# Antibody Fv variants against a Borrelia PTS IIB component

The target is the diacetylchitobiose-specific IIB component of the Borrelia PTS system.

Target sequence: MKILLVCESGMSTSILEQRMKKYVEVNDIDVKIKSIASAKFQNIIDNSDFDIVLLAPQVRFLKTRLEEIIKPKNTPIELINTIDYGTVNGENVTKFAINVISKSEFKGGSQ

Starting Fv, numbered sequentially along each chain: VH: EVQLVQSGAEVKKPGSSVKVSCKASGGSSSTYPISWVRQAPGQGLEWMGGIFLMFDTINYAQKFQGRVTITADESTSTAYMELSSLRSEDTAVYYCARGWNPLIKRDDEDHSWGQGTLVTVSS VL: NFMLTQPHSVSESPGKTVTISCTRSSGSISSRSAYWYQQRPGSAPTTVIYRGTKRLSGVPDRFSGSIDSSSNSASLTISGLKTEDEADYYCQSVDTKTFYVVFGGGTKLTVL

In silico complex, binder last:
Amino acid sequence: MKILLVCESGMSTSILEQRMKKYVEVNDIDVKIKSIASAKFQNIIDNSDFDIVLLAPQVRFLKTRLEEIIKPKNTPIELINTIDYGTVNGENVTKFAINVISKSEFKGGSQ
Amino acid sequence: EVQLVQSGAEVKKPGSSVKVSCKASGGSSSTYPISWVRQAPGQGLEWMGGIFLMFDTINYAQKFQGRVTITADESTSTAYMELSSLRSEDTAVYYCARGWNPLIKRDDEDHSWGQGTLVTVSS
Amino acid sequence: NFMLTQPHSVSESPGKTVTISCTRSSGSISSRSAYWYQQRPGSAPTTVIYRGTKRLSGVPDRFSGSIDSSSNSASLTISGLKTEDEADYYCQSVDTKTFYVVFGGGTKLTVL
């Protein structure tokens, strides 16, 4: 299971990524986390597969455009809860991602 | 070893609901998933859904989506399964079971079954 | 979703060895996702094998589980068969992304 975090500059999610990695490491959870700046989105998805994309609140306006870009892969894109983002809650963000992935097959994707 | 104790047998009319409880004794942990499985007379095991409290995730089998509700009360170490709009075909023994979380790498041998709850649906 | 296929029934004599197969239709079967249950008539199922190969505490060492990735299958092997082993046996697999649980159709073991 692989999670992609998207932010404006790449630096704003580095602490969140570290908190998420610590949560999965301490609990022995088989989940991988990577973060990027939104400008790199097309390149990263061309070269790697992800089970979910999570958007920092600051880039919420990109959701529809990024959904168009990743549509062939049918990968869910969701916004990170503003409270969890602001408190850098790696556990809650990781749990949210797992929950969305577990339900994505039930929503009737276009592929 | 954790023991799962279920609520007693029930006789229900078509169109009603049933709520079965499953209490973990000898300890509790939100890290263990609870699944609900039914077995109609002379039939195999059929998964209905499960709750994975570690990830705050509840998933239902497609066949039961919209009729089944799974909840848990961590303070009492009790999980619940409620099945609505009962039909005669819902006559079965209903089991709860603990299972491994597939995302957890470490081994854990705490995987037990409840004794079962017979639900009979008749007019 | 995927399916798990088991033989409907198997039989063997006391003291002999039997192997029950369980084939997954799509997606890889893995040790983390494969389980075996025993159910005697009128009783709840009990766990025999967890994580493909591991015996639950109290299960006799004549029970063993294995995974064959080339055939995408799990197997339950019972050596030194006893009349008390006569039961239904179910394999189970869990989808690692959706947490969907699938049971095989069950295998009736007769000890002749």
């Amino acid at each position: 299971m692989k999670i992609l975090l998207v932010c404006e500059s790449g630096m704003s999610t580095s602490i969140l990524e570290q908190r998420m990695k610590k949560y999965v490491e301490v609990n022995d959870i088989d989940v991988k986390i990577k973060s990027i700046a939104s400008a790199k989105f097309q390149n990263i998805i061309d070269n790697s597969d992800f089970d979910i994309v999570l958007l920092a609140p600051q880039v919420r306006f990109l959701k529809t455009r990024l959904e168009e870009i990743i549509k062939p892969k049918n990968t869910p894109i969701e916004l990170i809860n503003t409270i969890d983002y602001g408190t850098v809650n790696g556990e809650n963000v990781t749990k949210f991602a797992i929950n969305v992935i577990s339900k994505s097959e039930f929503k009737g994707g276009s592929q | 070893e954790v023991q799962l104790v279920q609520s007693g047998a029930e006789v229900k009319k078509p169109g009603s609901s049933v709520k079965v409880s499953c209490k973990a004794s000898g300890g509790s942990s939100s890290t263990y998933p609870i699944s609900w499985v039914r077995q109609a007379p002379g039939q195999g095991l059929e998964w209905m859904g499960g709750i994975f409290l570690m990830f705050d995730t509840i998933n239902y089998a497609q066949k039961f989506q919209g009729r089944v509700t799974i909840t848990a009360d961590e303070s009492t170490s009790t999980a619940y399964m409620e099945l609505s709009s009962l039909r005669s075909e819902d006559t079965a023994v209903y089991y709860c079971a603990r299972g491994w979380n597939p995302l957890i790498k470490r081994d854990d041998e705490d995987h037990s079954w409840g004794q079962g709850t017979l639900v009979t649906v008749s007019s | 979703n995927f399916m798990l296929t088991q033989p409907h029934s198997v039989s063997e004599s006391p003291g002999k060895t039997v192997t029950i197969s369980c084939t997954r239709s799509s997606g890889s079967i893995s040790s983390r996702s494969a389980y075996w249950y025993q159910q005697r008539p009128g009783s709840a199922p009990t766990t025999v094998i967890y994580r493909g190969t591991k015996r639950l505490s109290g299960v006799p060492d004549r029970f063993s589980g294995s995974i064959d990735s080339s055939s995408n299958s799990a197997s339950l092997t019972i050596s030194g068969l006893k009349t008390e082993d006569e039961a239904d046996y179910y394999c189970q697999s869990v989808d690692t992304k959706t947490f969907y649980v699938v049971f095989g159709g069950g295998t009736k073991l007769t000890v002749l």

All structures and outcomes here are computed predictions, so experiments might show something different.

## The light-chain CDR3 and the heavy-chain loops

The first design is L:K97E (H: and L: mark the binder's heavy and light chains; target residues have no prefix). The original lysine rests against D51 and forms a salt bridge with it. This design ranks far worse than the start, which remains the running best. There is no reliable pose to inspect, but the likely problem is that glutamate replaces an attraction to D51 with repulsion between acids.

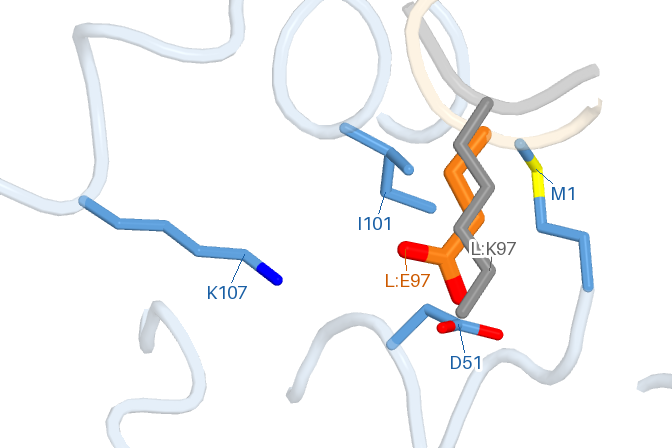
L:K97E near M1, D51, I101 and K107, with the old side chain in gray, the new one in orange and target residues in blue. Dashes in these pictures mark polar contacts in a single prediction; some don't hold up in repeat predictions, and the text doesn't count them.

H:K105R+L:Y100I changes a CDR-H3 lysine that lies against D28 and D30, sharing a backbone hydrogen bond with D28, and a CDR-L3 tyrosine that touches F106. The pair ranks about the same and is not kept. Arginine preserves the lysine's contacts and adds a salt bridge to D30 and a hydrogen bond to the I29 backbone, while isoleucine still meets F106. Elsewhere, H:I104 reaches I29 and H:D56 loses its salt bridge to K95, so gains and losses may cancel.

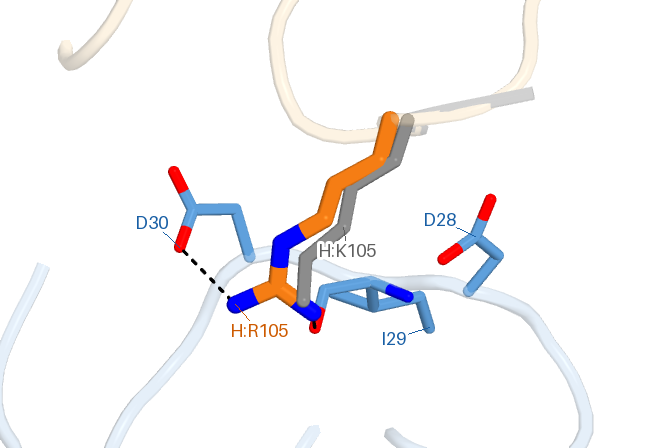
H:K105R beside D28, I29 and D30.

In H:T57V+H:P102T, the CDR-H2 threonine being replaced only grazes N99 and S102, and the CDR-H3 proline has no lasting target contact. The design ranks better and becomes the running best. Valine settles against S102, while H:T102 stays out of steady contact. The backbones of H:F55 and H:D56 now hydrogen-bond to N99 and H:F55 meets K95, although H:D56 loses its K95 salt bridge and L:F99 leaves I98. Exchanging a hydroxyl for a methyl may seat CDR-H2 more snugly on this target helix, but neither mutation can be credited separately.

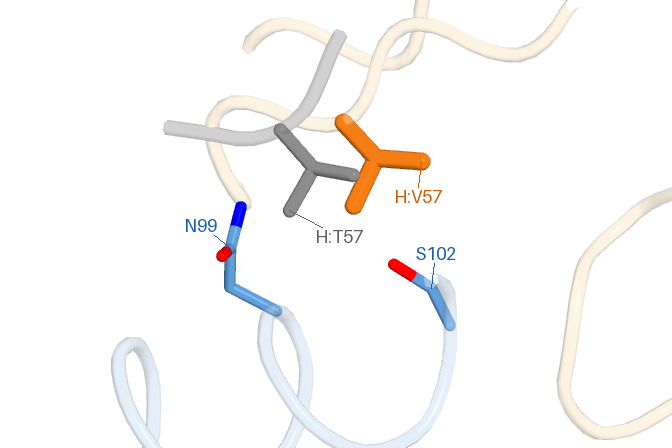
H:T57V with N99 and S102.

Next is L:T98S+L:Y100D. In the running best, the threonine touches S102, E105 and F106, and the tyrosine also leans on F106. The ranking hardly moves, so neither is carried forward. Serine contacts S102 and K107, aspartate forms a salt bridge with K107, and L:F99 returns to I98. The new charge pair may simply compensate for the packing lost around F106.

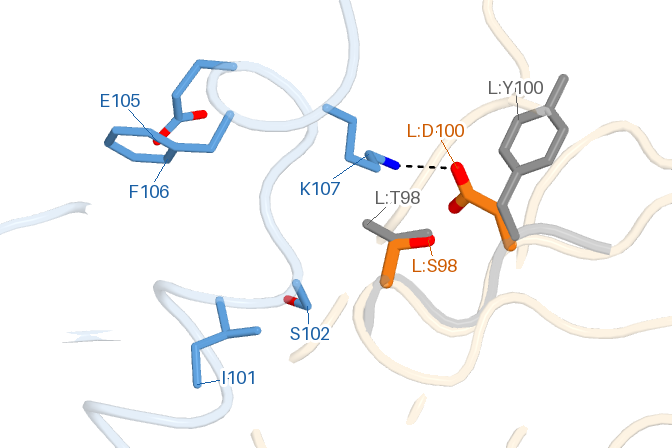
L:T98S+L:Y100D among I101, S102, E105, F106 and K107.

## Around CDR-H1

H:T31N+L:Y100L alters a CDR-H1 threonine with no persistent target contact, along with the tyrosine on F106. It ranks roughly level with the running best and is set aside. Neither new residue holds a steady contact, suggesting that the tyrosine's contact with F106 contributes little.

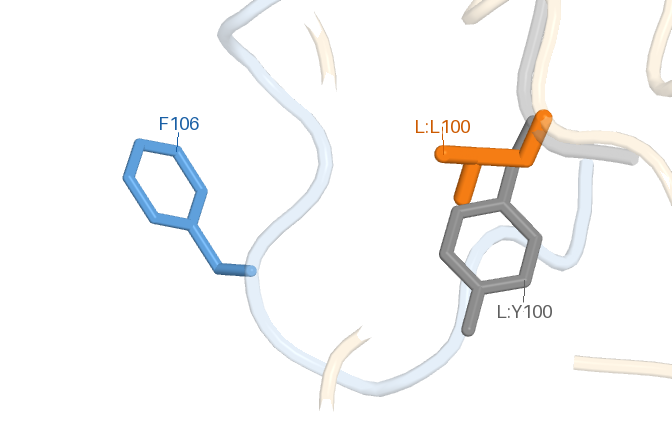
L:Y100L and the target's F106.

H:Y32N replaces the neighboring CDR-H1 tyrosine, which also lacks a steady partner on the target. This one ranks better and is carried forward. Asparagine makes no lasting contact either, so the contacts do not explain the gain.

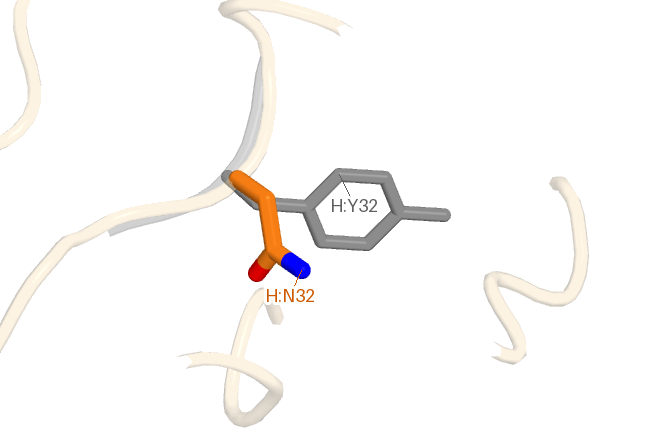
H:Y32N, with no target residue near enough to draw.

## CDR-H2 and CDR-L3 along the target helices

H:M54V swaps out a CDR-H2 methionine that rests on N27. It ranks worse and is dropped. Valine merely brushes K95, and nearby contacts rearrange: H:V57 moves from S102 to N99, H:N59 leaves F106, and both H:N59 and the H:I58 backbone hydrogen-bond to K103. A short, branched side chain probably cannot reach N27 as flexible methionine does.

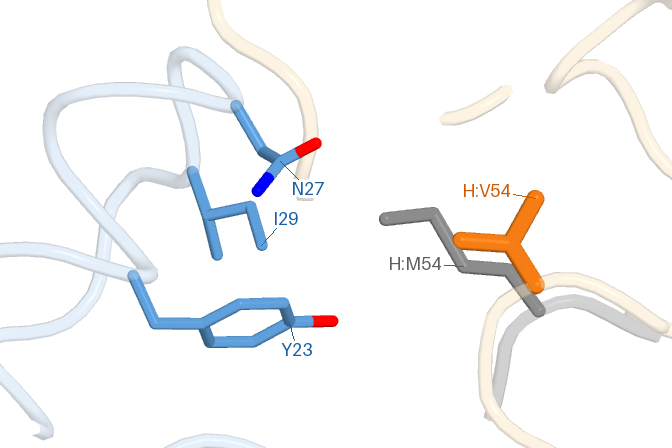
H:M54V near Y23, N27 and I29.

With H:F55Y, a hydroxyl is added to the ring that sits against I29 and I98, at a position whose backbone bonds to N99. The result ranks worse, so phenylalanine stays. Tyrosine still touches both isoleucines, but the backbone bond disappears and H:I104 leaves I29, while H:V57 picks up N99. The hydroxyl may be awkward to accommodate beside this nonpolar patch, nudging the loop.

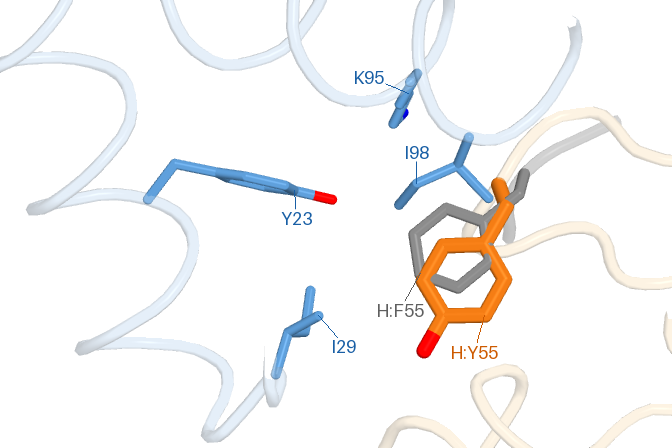
H:F55Y among Y23, I29, K95 and I98.

L:Y100L now appears alone, again replacing the tyrosine on F106. It ranks about even, leaving the running best unchanged. Here leucine does touch F106, so an aromatic ring seems unnecessary at this position.

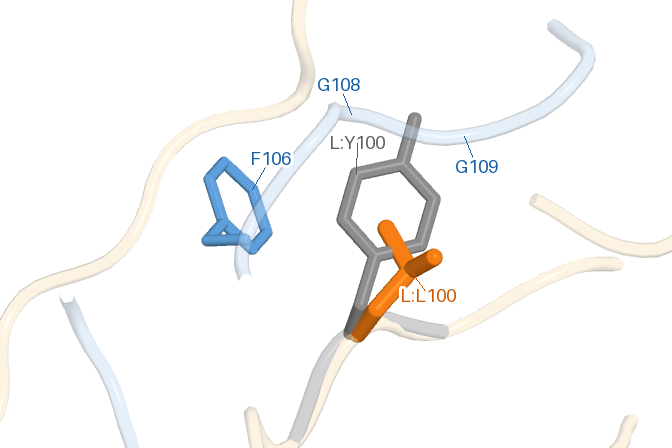
L:Y100L with F106, G108 and G109.

H:F55V+H:K105L replaces both the ring on I29 and I98 and the lysine alongside D28 and D30. The combination ranks worse and is discarded. Valine retains I98 but loses I29 and the backbone bond to N99, whereas leucine keeps the lysine's packing and backbone bond. New hydrogen bonds from CDR-H2 to K103 and a contact between H:I104 and D28 do not make up the difference. The smaller side chain at H:55 is the likelier cause, though the pair leaves that unproven.

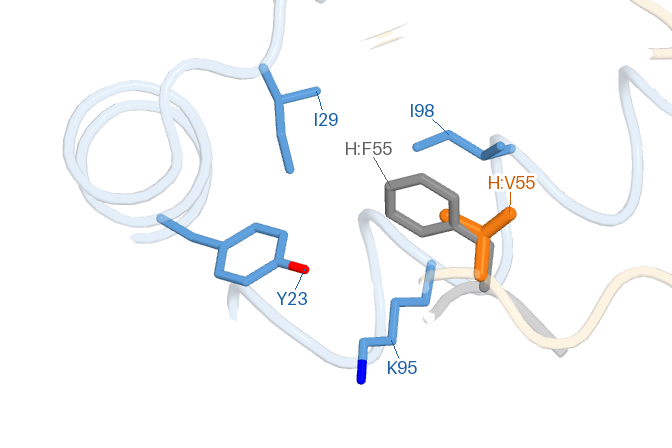
H:F55V with Y23, I29, K95 and I98.

H:N59D+L:K97P changes a CDR-H2 asparagine touching F106 and the lysine that lies against I101 and salt-bridges D51. This design ranks far worse, and both original residues stay. Aspartate only skims S102, and proline keeps I101 but loses D51. L:Y100 also leaves F106, while H:K105 gains I29. Losing the D51 salt bridge would fit the L:K97E result, but proline's backbone restriction or the added acid could also contribute.

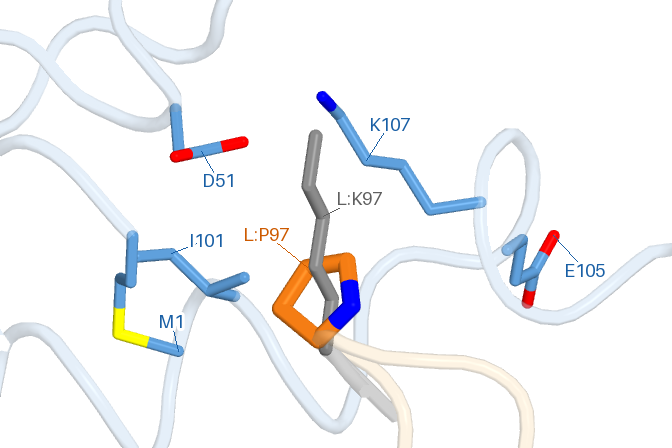
L:K97P near M1, D51, I101, E105 and K107.

In H:F55N+L:Y100F, the ring on I29 and I98 becomes a small amide, and the tyrosine on F106 loses its hydroxyl. It ranks far worse than the running best and is not adopted. L:F100 still meets F106, but H:N55 has no stable contact. H:M54 leaves N27, H:V57 shifts from S102 to I98 and L:R32 stops packing against D30, although H:D56 regains its K95 salt bridge. Given the tolerance seen at L:100, the probable cause is the loss of a hydrophobic anchor at H:55.

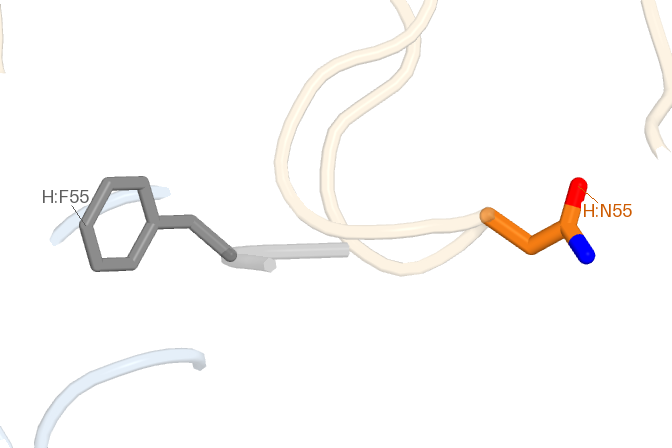
H:F55N with the old binder overlaid on the new pose and no target residue close enough to draw.

## CDR-H3 and CDR-H2 at the target's loop and helices

H:K105H+H:R106H changes adjacent basic residues in CDR-H3. Both touch D28 and hydrogen-bond to it through their backbones, and the lysine also meets D30. The double mutant ranks worse and is left behind. H:H105 keeps the backbone bond and the D30 contact, but H:H106 makes only glancing contact with N27 and D28. Histidine is shorter and mostly neutral, which probably suits this acidic loop less well, though the effects of the two mutations cannot be separated.

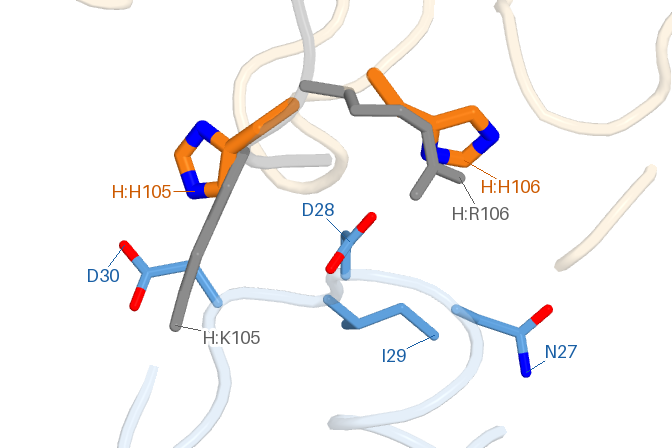
H:K105H+H:R106H along N27, D28, I29 and D30.

H:M54N puts an amide in place of the methionine on N27. It ranks worse, so methionine remains. Asparagine only grazes Y23 and K95, and H:N59 again leaves F106 and joins H:I58 in bonding to K103. Polar asparagine and nonpolar valine both lose N27, which points to reach as the likely requirement.

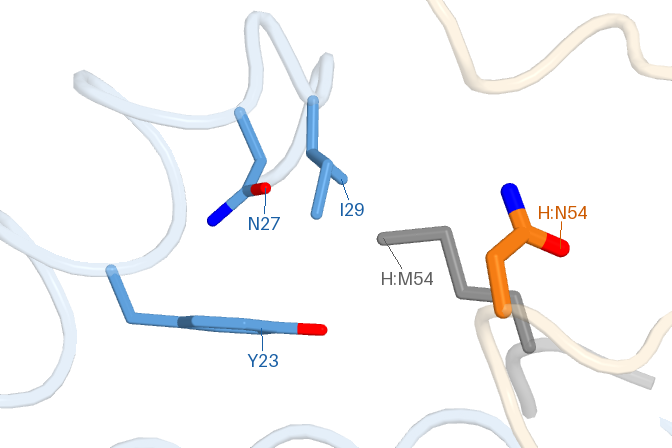
H:M54N near Y23, N27 and I29.

H:L103Y enlarges a CDR-H3 leucine that contacts M1, I29, V31 and I98 and shares a backbone hydrogen bond with D30. The design ranks better and takes over as the running best. Tyrosine keeps M1, I98 and the backbone bond but gives up I29 and V31. H:K105 now reaches I29 and L:K97 reaches M1, while H:N59 leaves F106 and L:F99 leaves S102. The broad ring may fit better across M1 and I98, although this exchange of contacts does not clearly explain the gain.

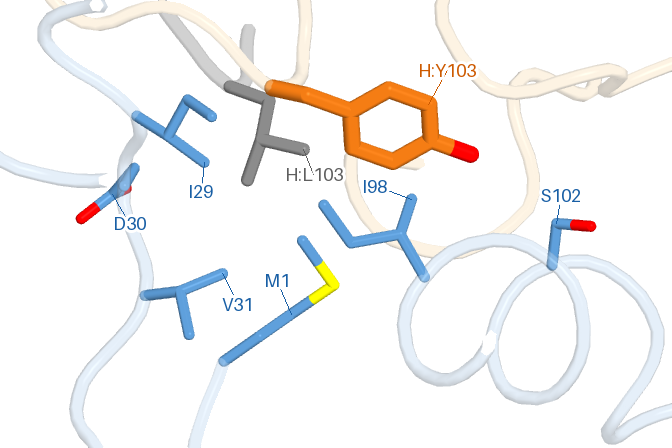
H:L103Y among M1, I29, D30, V31, I98 and S102.

H:V57K replaces the valine resting on S102 with a long, charged side chain. It ranks far worse, and valine is retained. Lysine still touches S102 and even hydrogen-bonds to it, while H:M54 gains I29 and L:T98 gains E105 and F106. However, H:F55 leaves K95, H:D56 loses its backbone bond to N99, and L:K97 no longer packs against D51. Making room for lysine probably disturbs how CDR-H2 sits on the helix, at a cost the new bond cannot repay.

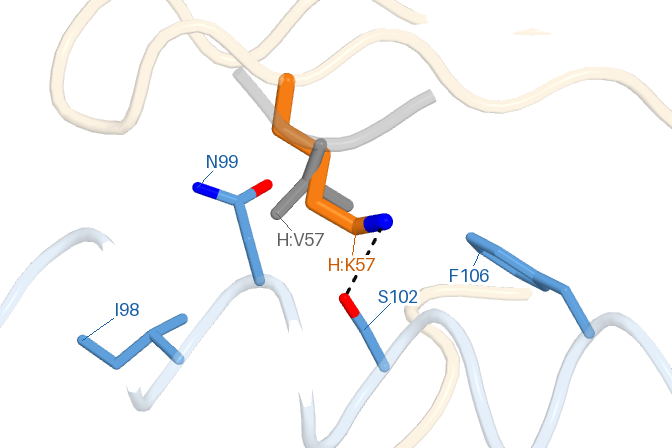
H:V57K with I98, N99, S102 and F106.

## The whole interface

The overall best design carries H:Y32N+H:T57V+H:P102T+H:L103Y. It ranks far better than the start, and its interface is predicted with confidence.

Its sequence: VH: EVQLVQSGAEVKKPGSSVKVSCKASGGSSSTNPISWVRQAPGQGLEWMGGIFLMFDVINYAQKFQGRVTITADESTSTAYMELSSLRSEDTAVYYCARGWNTYIKRDDEDHSWGQGTLVTVSS VL: NFMLTQPHSVSESPGKTVTISCTRSSGSISSRSAYWYQQRPGSAPTTVIYRGTKRLSGVPDRFSGSIDSSSNSASLTISGLKTEDEADYYCQSVDTKTFYVVFGGGTKLTVL

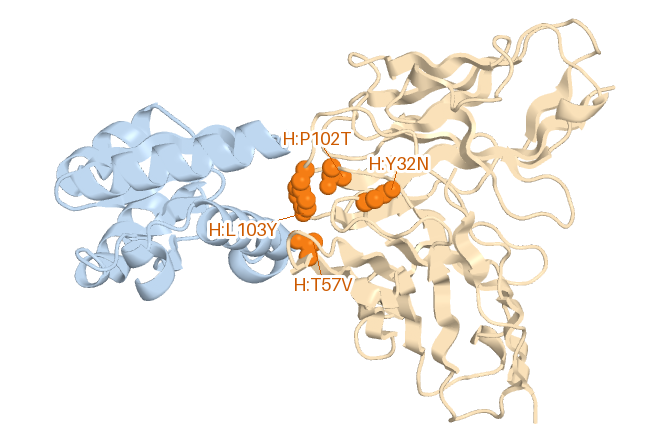
The whole final complex, with the target in pale blue, the binder in pale orange and side chains that differ from the start as orange spheres.

The predictions favor a hydrophobic center on this target, with phenylalanine at H:55 against I29 and I98, and tyrosine over leucine at H:103 against M1 and I98. Beside these they favor a long methionine at H:54 to reach N27 and a compact residue at H:57 against S102, where valine ranks best when introduced with H:P102T. Backbone hydrogen bonds tie CDR-H2 to N99 and CDR-H3 to D28 and D30. Asparagine at H:32 is also preferred, for no reason evident in the contacts.

Around that center, the favored design meets the target's acids with positive charges: above all L:K97 at D51, along with H:K105, H:R106 and L:R32 at the loop bearing D28 and D30. L:100 appears to accept quite varied side chains. The predictions argue against removing or reversing the charge at L:97, shortening H:54, making H:55 smaller or more polar, placing lysine at H:57, or turning both H:105 and H:106 into histidine.